Biochemist: The site includes the very first methionine of the target, probable transcription termination protein NusA from Halobacteria.

The target sequence: MTLRLTEEEMRYMSLFERMTDAVVRDCIEHDDTVVFVVDSGEMGKAIGKGGANIDRVRRSIDREVEVVEFSDDEAEFVANAFQPAAIEEVEVVDENGGKVAYVDVDDTDKGLAIGKEGENIAKAKELARRHYEFDDIVLS

The starting minibinder: GKPPVKVNANVKREEGKIVVELNLIPPEKERKAALKMVPEDVRIAIKTFEYLVKEGIEVNTENFQKEYERRLQ

A model of the two together, with the target as the first chain:
Amino acid sequence: MTLRLTEEEMRYMSLFERMTDAVVRDCIEHDDTVVFVVDSGEMGKAIGKGGANIDRVRRSIDREVEVVEFSDDEAEFVANAFQPAAIEEVEVVDENGGKVAYVDVDDTDKGLAIGKEGENIAKAKELARRHYEFDDIVLS
Amino acid sequence: GKPPVKVNANVKREEGKIVVELNLIPPEKERKAALKMVPEDVRIAIKTFEYLVKEGIEVNTENFQKEYERRLQ
């Protein structure tokens, strides 16, 4: 497992932990958004009461911020990476020596799962690759 | 206790920016233990980076790995 961290991502993670007291595992910059991956059970600290912590982080770095909860179950982690889209099921399949996640999304949420110009599914693919070495994600 | 996974850091420069690659090499039978240690490994890496910058020490693989290992003790 390899984590590639830029100096900016490391600075963001240091600030995030200081402001939220949540345990952080990763940070990526995706388009205009900074995405933090927090350890399982840490979302309450990351968000804070009434969103106070995450709002403070957003103001401090002056960027869009998203938070994804880590899971030691790779299928659950893939589903978490798609929030707020409602994921019905994730099936992990070995295809041609590569690992692929087949994600079942309710028809009404497919647009949300893909995101504007595909940015949400691209984010989910990057997180899945970084943490679990998925080669692809397919919406079914 | 000691983590079952040894972290090998590699420091690169890309477009003038510092990039740290943390390579977690899990034991064949202890992948879950490696995943559990990731937050600790990341925290130590961030502290290492901050220290080298603050002290004006060149951020390269040798200096990073040396300071990283010191913080594990």
């Amino acid at each position: 497992m390899t984590l590639r961290l830029t100096e900016e991502e490391m600075r963001y993670m240091s600030l995030f932990e200081r402001m939220t007291d949540a345990v952080v595992r990763d940070c990526i910059e995706h388009d205009d958004t900074v995405v933090f991956v927090v350890d399982s059970g840490e979302m309450g600290k990351a968000i804070g009461k009434g969103g106070a912590n995450i709002d403070r982080v957003r103001r401090s770095i002056d960027r869009e911020v998203e938070v994804v909860e880590f899971s030691d179950d790779e299928a659950e982690f893939v589903a978490n990476a798609f929030q707020p889209a409602a994921i019905e099921e994730v099936e992990v399949v070995d295809e041609n020596g590569g690992k692929v996640a087949y994600v079942d999304v309710d028809d009404t949420d497919k647009g949300l799962a893909i995101g504007k110009e595909g940015e949400n599914i691209a984010k989910a693919k990057e997180l899945a690759r970084r943490h679990y070495e998925f080669d692809d994600i397919v919406l079914s | 206790g000691k983590p079952p996974v040894k972290v090998n850091a590699n420091v690169k420069r890309e477009e003038g920016k510092i990039v740290v690659e943390l390579n977690l090499i899990p034991p064949e039978k202890e992948r879950k233990a490696a995943l559990k240690m990731v937050p600790e490994d990341v925290r130590i890496a961030i502290k290492t980076f901050e220290y080298l910058v603050k002290e004006g020490i060149e951020v390269n693989t040798e200096n990073f790995q040396k300071e990283y290992e010191r913080r594990l003790q």

Structural biologist: Every complex here is a model, and every binding outcome a prediction. The binder's second strand pairs with the target's N-terminal strand, while its first helix lies against target M10, M13 and R25.

Biochemist: Each step mutates the template, the best binder so far. Where is E14L/V20E predicted to land?

Structural biologist: Far below it, with no reliable pose. E14 loses its means of salt-bridging target R4, and V20, which rests on target M10, becomes charged. Either could be costly.

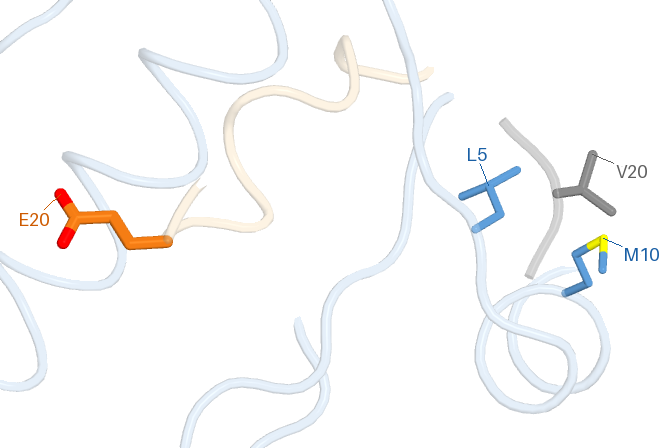
V20E overlaid on the earlier pose near target L5 and M10, with the old side chain gray, the new orange and target residues blue. Dashes in these pictures mark polar contacts in a single prediction; the discussion ignores those that don't recur across predictions.

Biochemist: I need a binder at least as good as the template. Is K17Y/F49S predicted to clear that bar?

Structural biologist: No, it falls far short, and docking becomes uncertain. K17 only grazes target E7, but F49 covers target E7 and M10, which serine is probably too small to do.

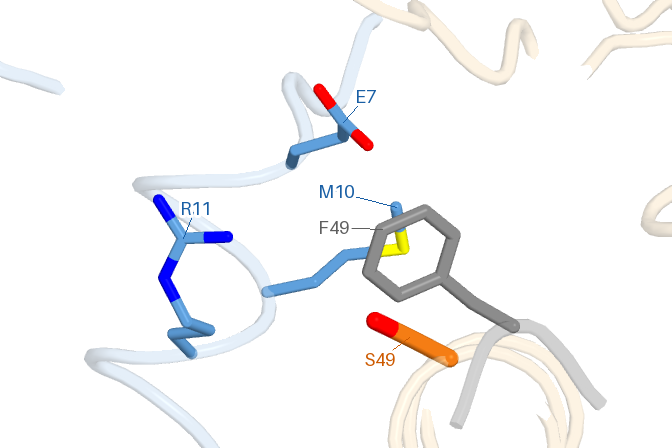
F49S beside target E7, M10 and R11.

Biochemist: Would E14N/N23D bind better or worse in the model?

Structural biologist: Worse. D23 keeps the hydrogen bond to target T2, but N14 drops the salt bridge to target R4. Binder E21 takes it over, apparently without making up the difference.

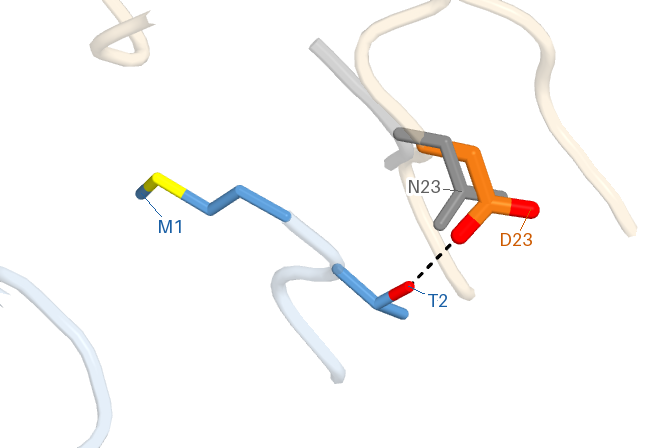
N23D beside target M1 and T2.

Biochemist: Describe the predicted consequence of P27L/R31K.

Structural biologist: Improvement. Neither new residue holds a steady contact, but R31's positive charge near target K99 is gone, perhaps easing repulsion. Binder A34 and V38 also gain packing on target M1 and L3, respectively. Both mutations enter the template.

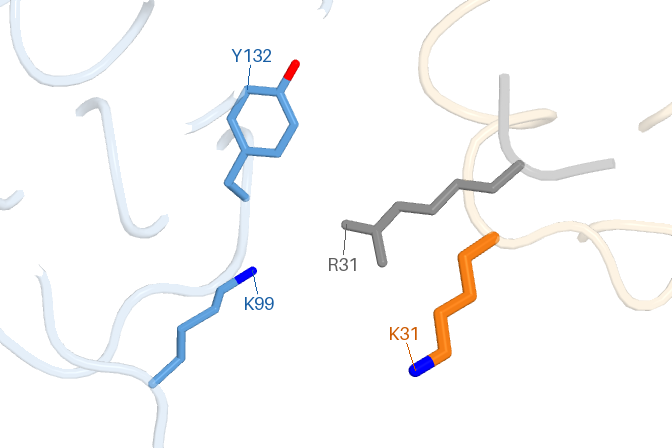
R31K with target K99 and Y132.

Biochemist: Should K17S/L22Q be considered a predicted downgrade?

Structural biologist: Yes, a large one, with no convincing complex. Serine gives up the salt bridge K17 now makes with target E8. L22 pairs with target L3 through its backbone, and polar glutamine may unsettle that pairing.

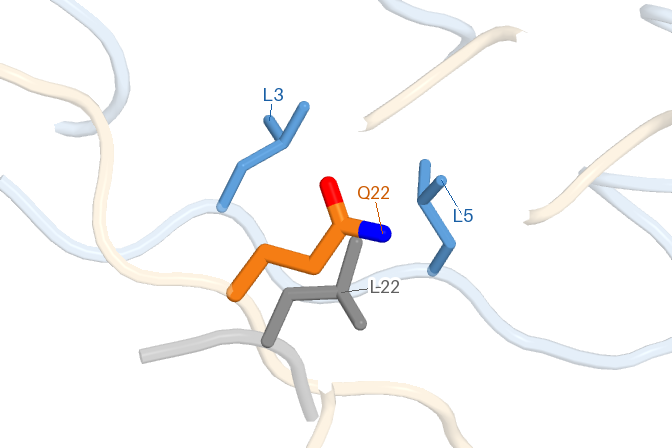
L22Q near target L3 and L5.

Biochemist: If we introduce V7I/F49Y, should we expect improvement?

Structural biologist: No, expect no meaningful change. Y49 keeps the ring against target E7 and M10 and adds a hydrogen bond to E7, while position 7 stays off the interface. Other contacts come and go, and the template stands.

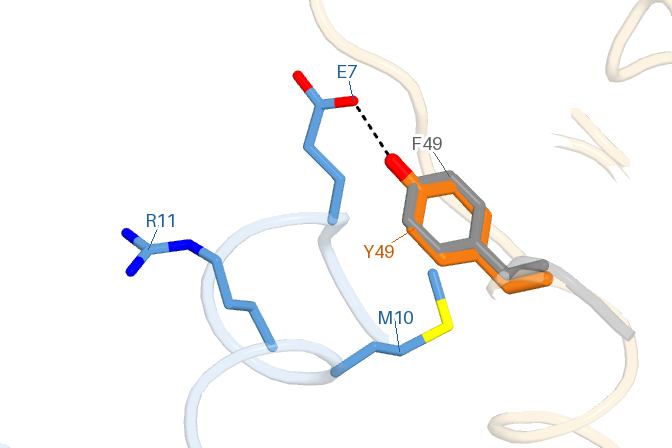
F49Y beside target E7, M10 and R11.

Biochemist: Where does the prediction put K17Y/V19W relative to the template?

Structural biologist: Far below. W19 lies on target R4 and T6 as valine does, but Y17 loses the salt bridge to target E8. Binder E14 also releases target R4, possibly crowded by tryptophan.

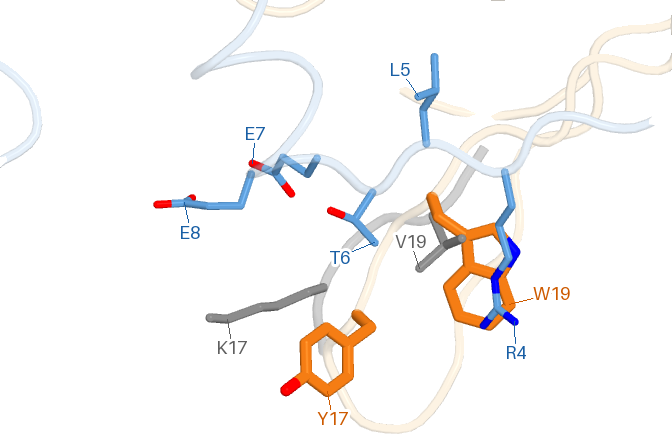
V19W and K17Y along target R4, L5, T6, E7 and E8.

Biochemist: Is I18Q/P39M expected to at least match the template?

Structural biologist: No, it misses badly and finds no dependable placement. I18 packs and forms backbone hydrogen bonds with target E7, and P39 nestles against target V23 and R25. Long, flexible replacements may suit neither spot.

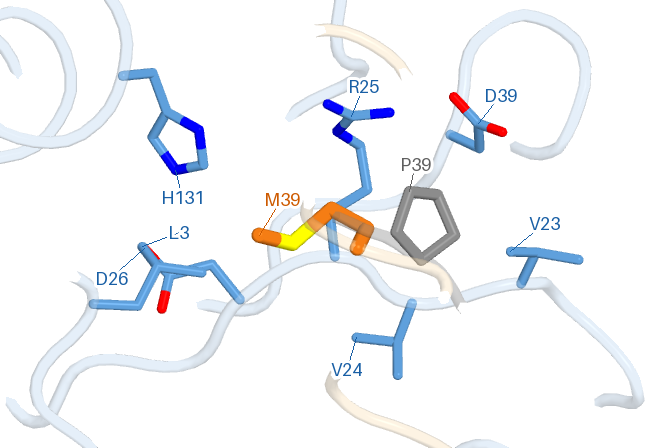
P39M overlaid on the earlier pose, near target V23, V24 and R25.

Biochemist: And L22M/P39I: better or worse predicted binding?

Structural biologist: Much worse, again without a trustworthy pose. Both replacements are hydrophobic, so I suspect shape matters, either at L22 opposite target L3 or at P39 against target V23 and R25.

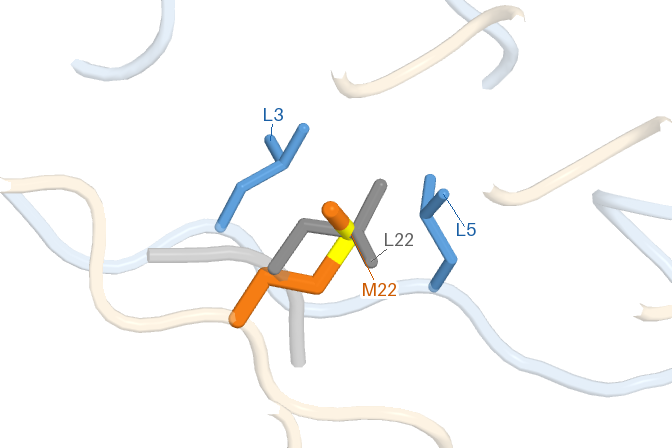
L22M near target L3 and L5.

Biochemist: A verdict on the computed effect of N23T/L24I?

Structural biologist: Improvement. T23 hydrogen-bonds to target T2, which N23 only brushes in the template. I24 retains the backbone bond to target M1 and adds packing there. Both are beta-branched, which may steady the strand. We carry both forward.

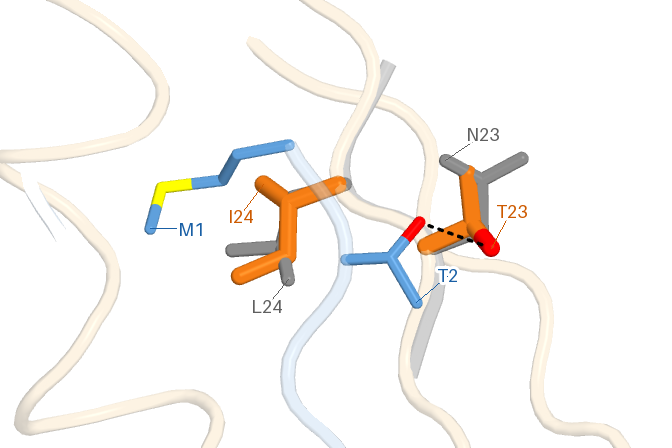
L24I and N23T opposite target M1 and T2.

Biochemist: Does the model make P3V/A34L a downgrade?

Structural biologist: Yes. Position 3 has no lasting contact either way. A34 touches target M1, whereas L34 does not, and neighboring binder L35 loses target M1, R25 and Y132. The extra bulk may shift the helix.

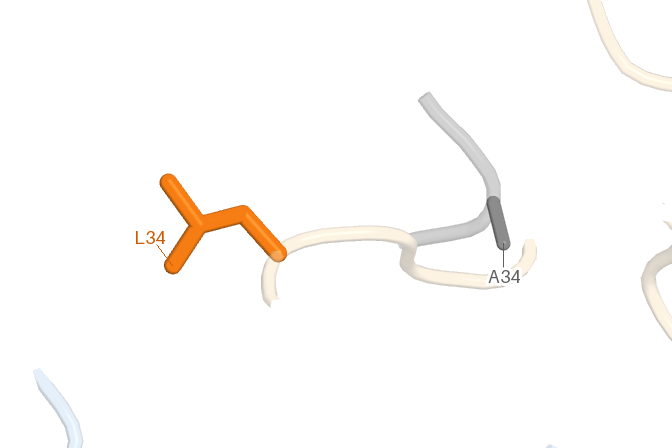
A34L, with the old binder overlaid on the new pose and no target residue close enough to draw.

Biochemist: Should we expect P26Y/F49Y to improve the binder?

Structural biologist: Yes, improvement is expected. Y49 again hydrogen-bonds to target E7 while covering M10, and Y26 just reaches target M1. F49Y brought no gain alongside V7I, so I cannot credit it alone. This becomes the template.

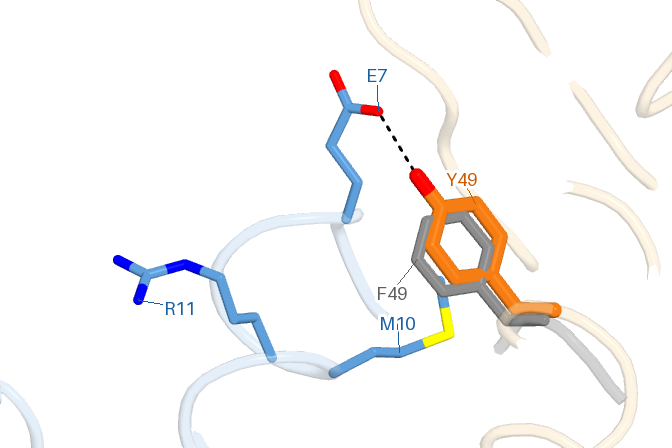
F49Y with target E7, M10 and R11.

Biochemist: Where is A34L/T61S predicted to land?

Structural biologist: Far below the template. Neither position steadily touches the target, before or after, so the contacts leave this unexplained.

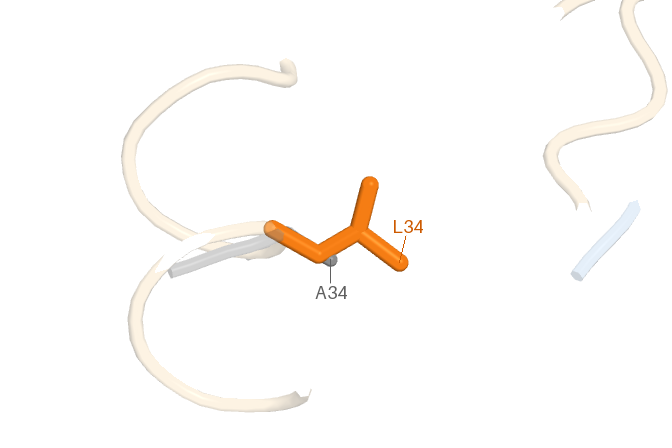
A34L, with no target residue near enough to show.

Biochemist: Does E14Y/K31D reach the template's level in the prediction?

Structural biologist: No, it falls well short. In this template K31 is near target K99 again, but also salt-bridges target E74 and leans on Y132. D31 does none of that, and Y14 forfeits the bridge to target R4. Both losses plausibly count.

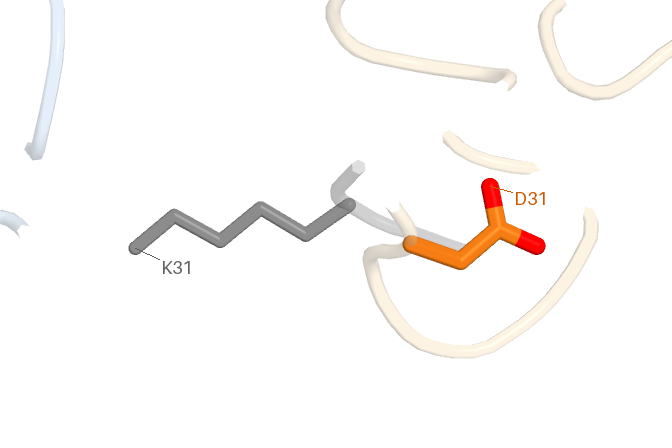
K31D, with the old binder overlaid on the new pose and no target residue in drawing range.

Biochemist: Would A34L/R70K be expected to bind better or worse?

Structural biologist: Far worse. Neither position contacts the target consistently, though binder L35 slips off target Y132 and V38 off target M1. Every variant containing A34L has declined, which casts suspicion on it.

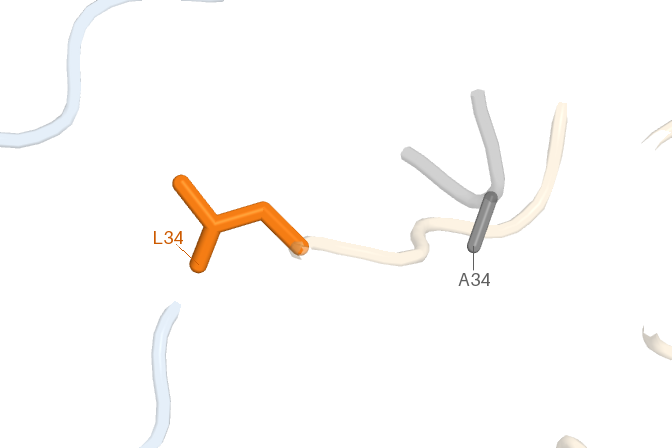
A34L, with the old binder overlaid on the new pose and no nearby target residue drawn.

Biochemist: What is the prediction for L22K/Y49H?

Structural biologist: Decline, and a steep one, with no credible pose. Lysine puts a charge opposite hydrophobic target L3, and the smaller histidine may not both cover target M10 and reach E7 as Y49 does.

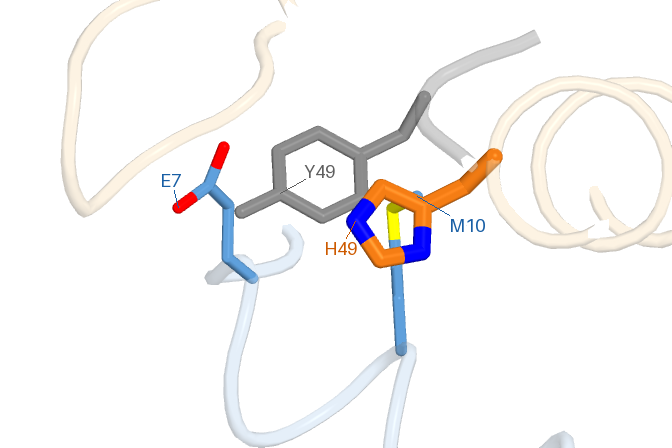
Y49H beside target E7 and M10.

Biochemist: Is F64L/R70K a predicted downgrade?

Structural biologist: No, essentially a lateral move, so the template stays. Both sit in the binder's second helix, without steady target contacts. R70K seems tolerated, which points further toward A34L in their earlier pairing.

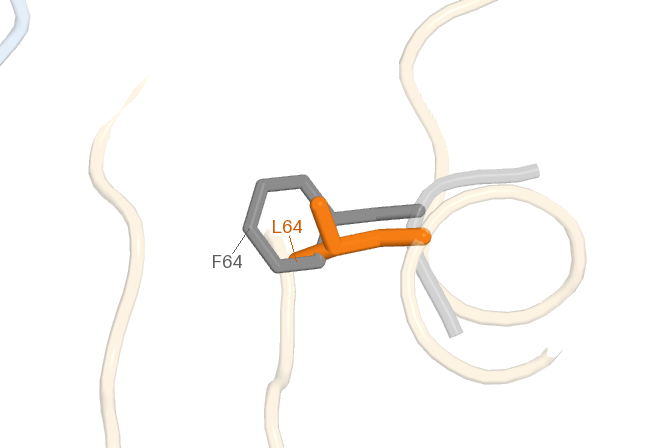
F64L, with no target residue close enough to draw.

Biochemist: Which design comes out best?

Structural biologist: The one carrying N23T/L24I/P26Y/P27L/R31K/F49Y, predicted to bind far better than the start, with a confidently modeled interface.

Its sequence: GKPPVKVNANVKREEGKIVVELTIIYLEKEKKAALKMVPEDVRIAIKTYEYLVKEGIEVNTENFQKEYERRLQ

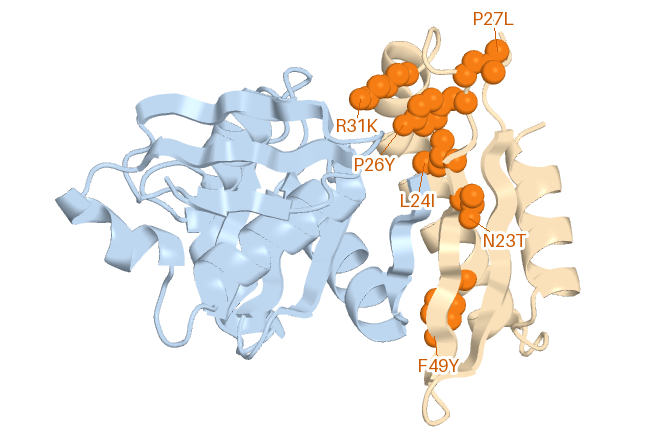
The final complex, target pale blue and binder pale orange, with side chains changed from the start as orange spheres.

Biochemist: So what does this target want from a binder?

Structural biologist: The predictions favor a strand whose I18, V20, L22 and I24 pair through the backbone with target E7, L5, L3 and M1. Those side chains are best kept hydrophobic, with leucine at 22 and threonine at 23 to meet target T2. On the helix, they favor compact P39 against target V23 and R25, hydrophobic V42 and I46 over target M13, and a large aromatic at 49 over M10. Binder E14 and K31 supply opposite charges for target R4 and E74.

They disfavor losing those charges or K17, placing polar residues at the strand's hydrophobic positions, enlarging A34 or P39, and shrinking residue 49. Since the mutations come in pairs, each single-position preference remains an inference.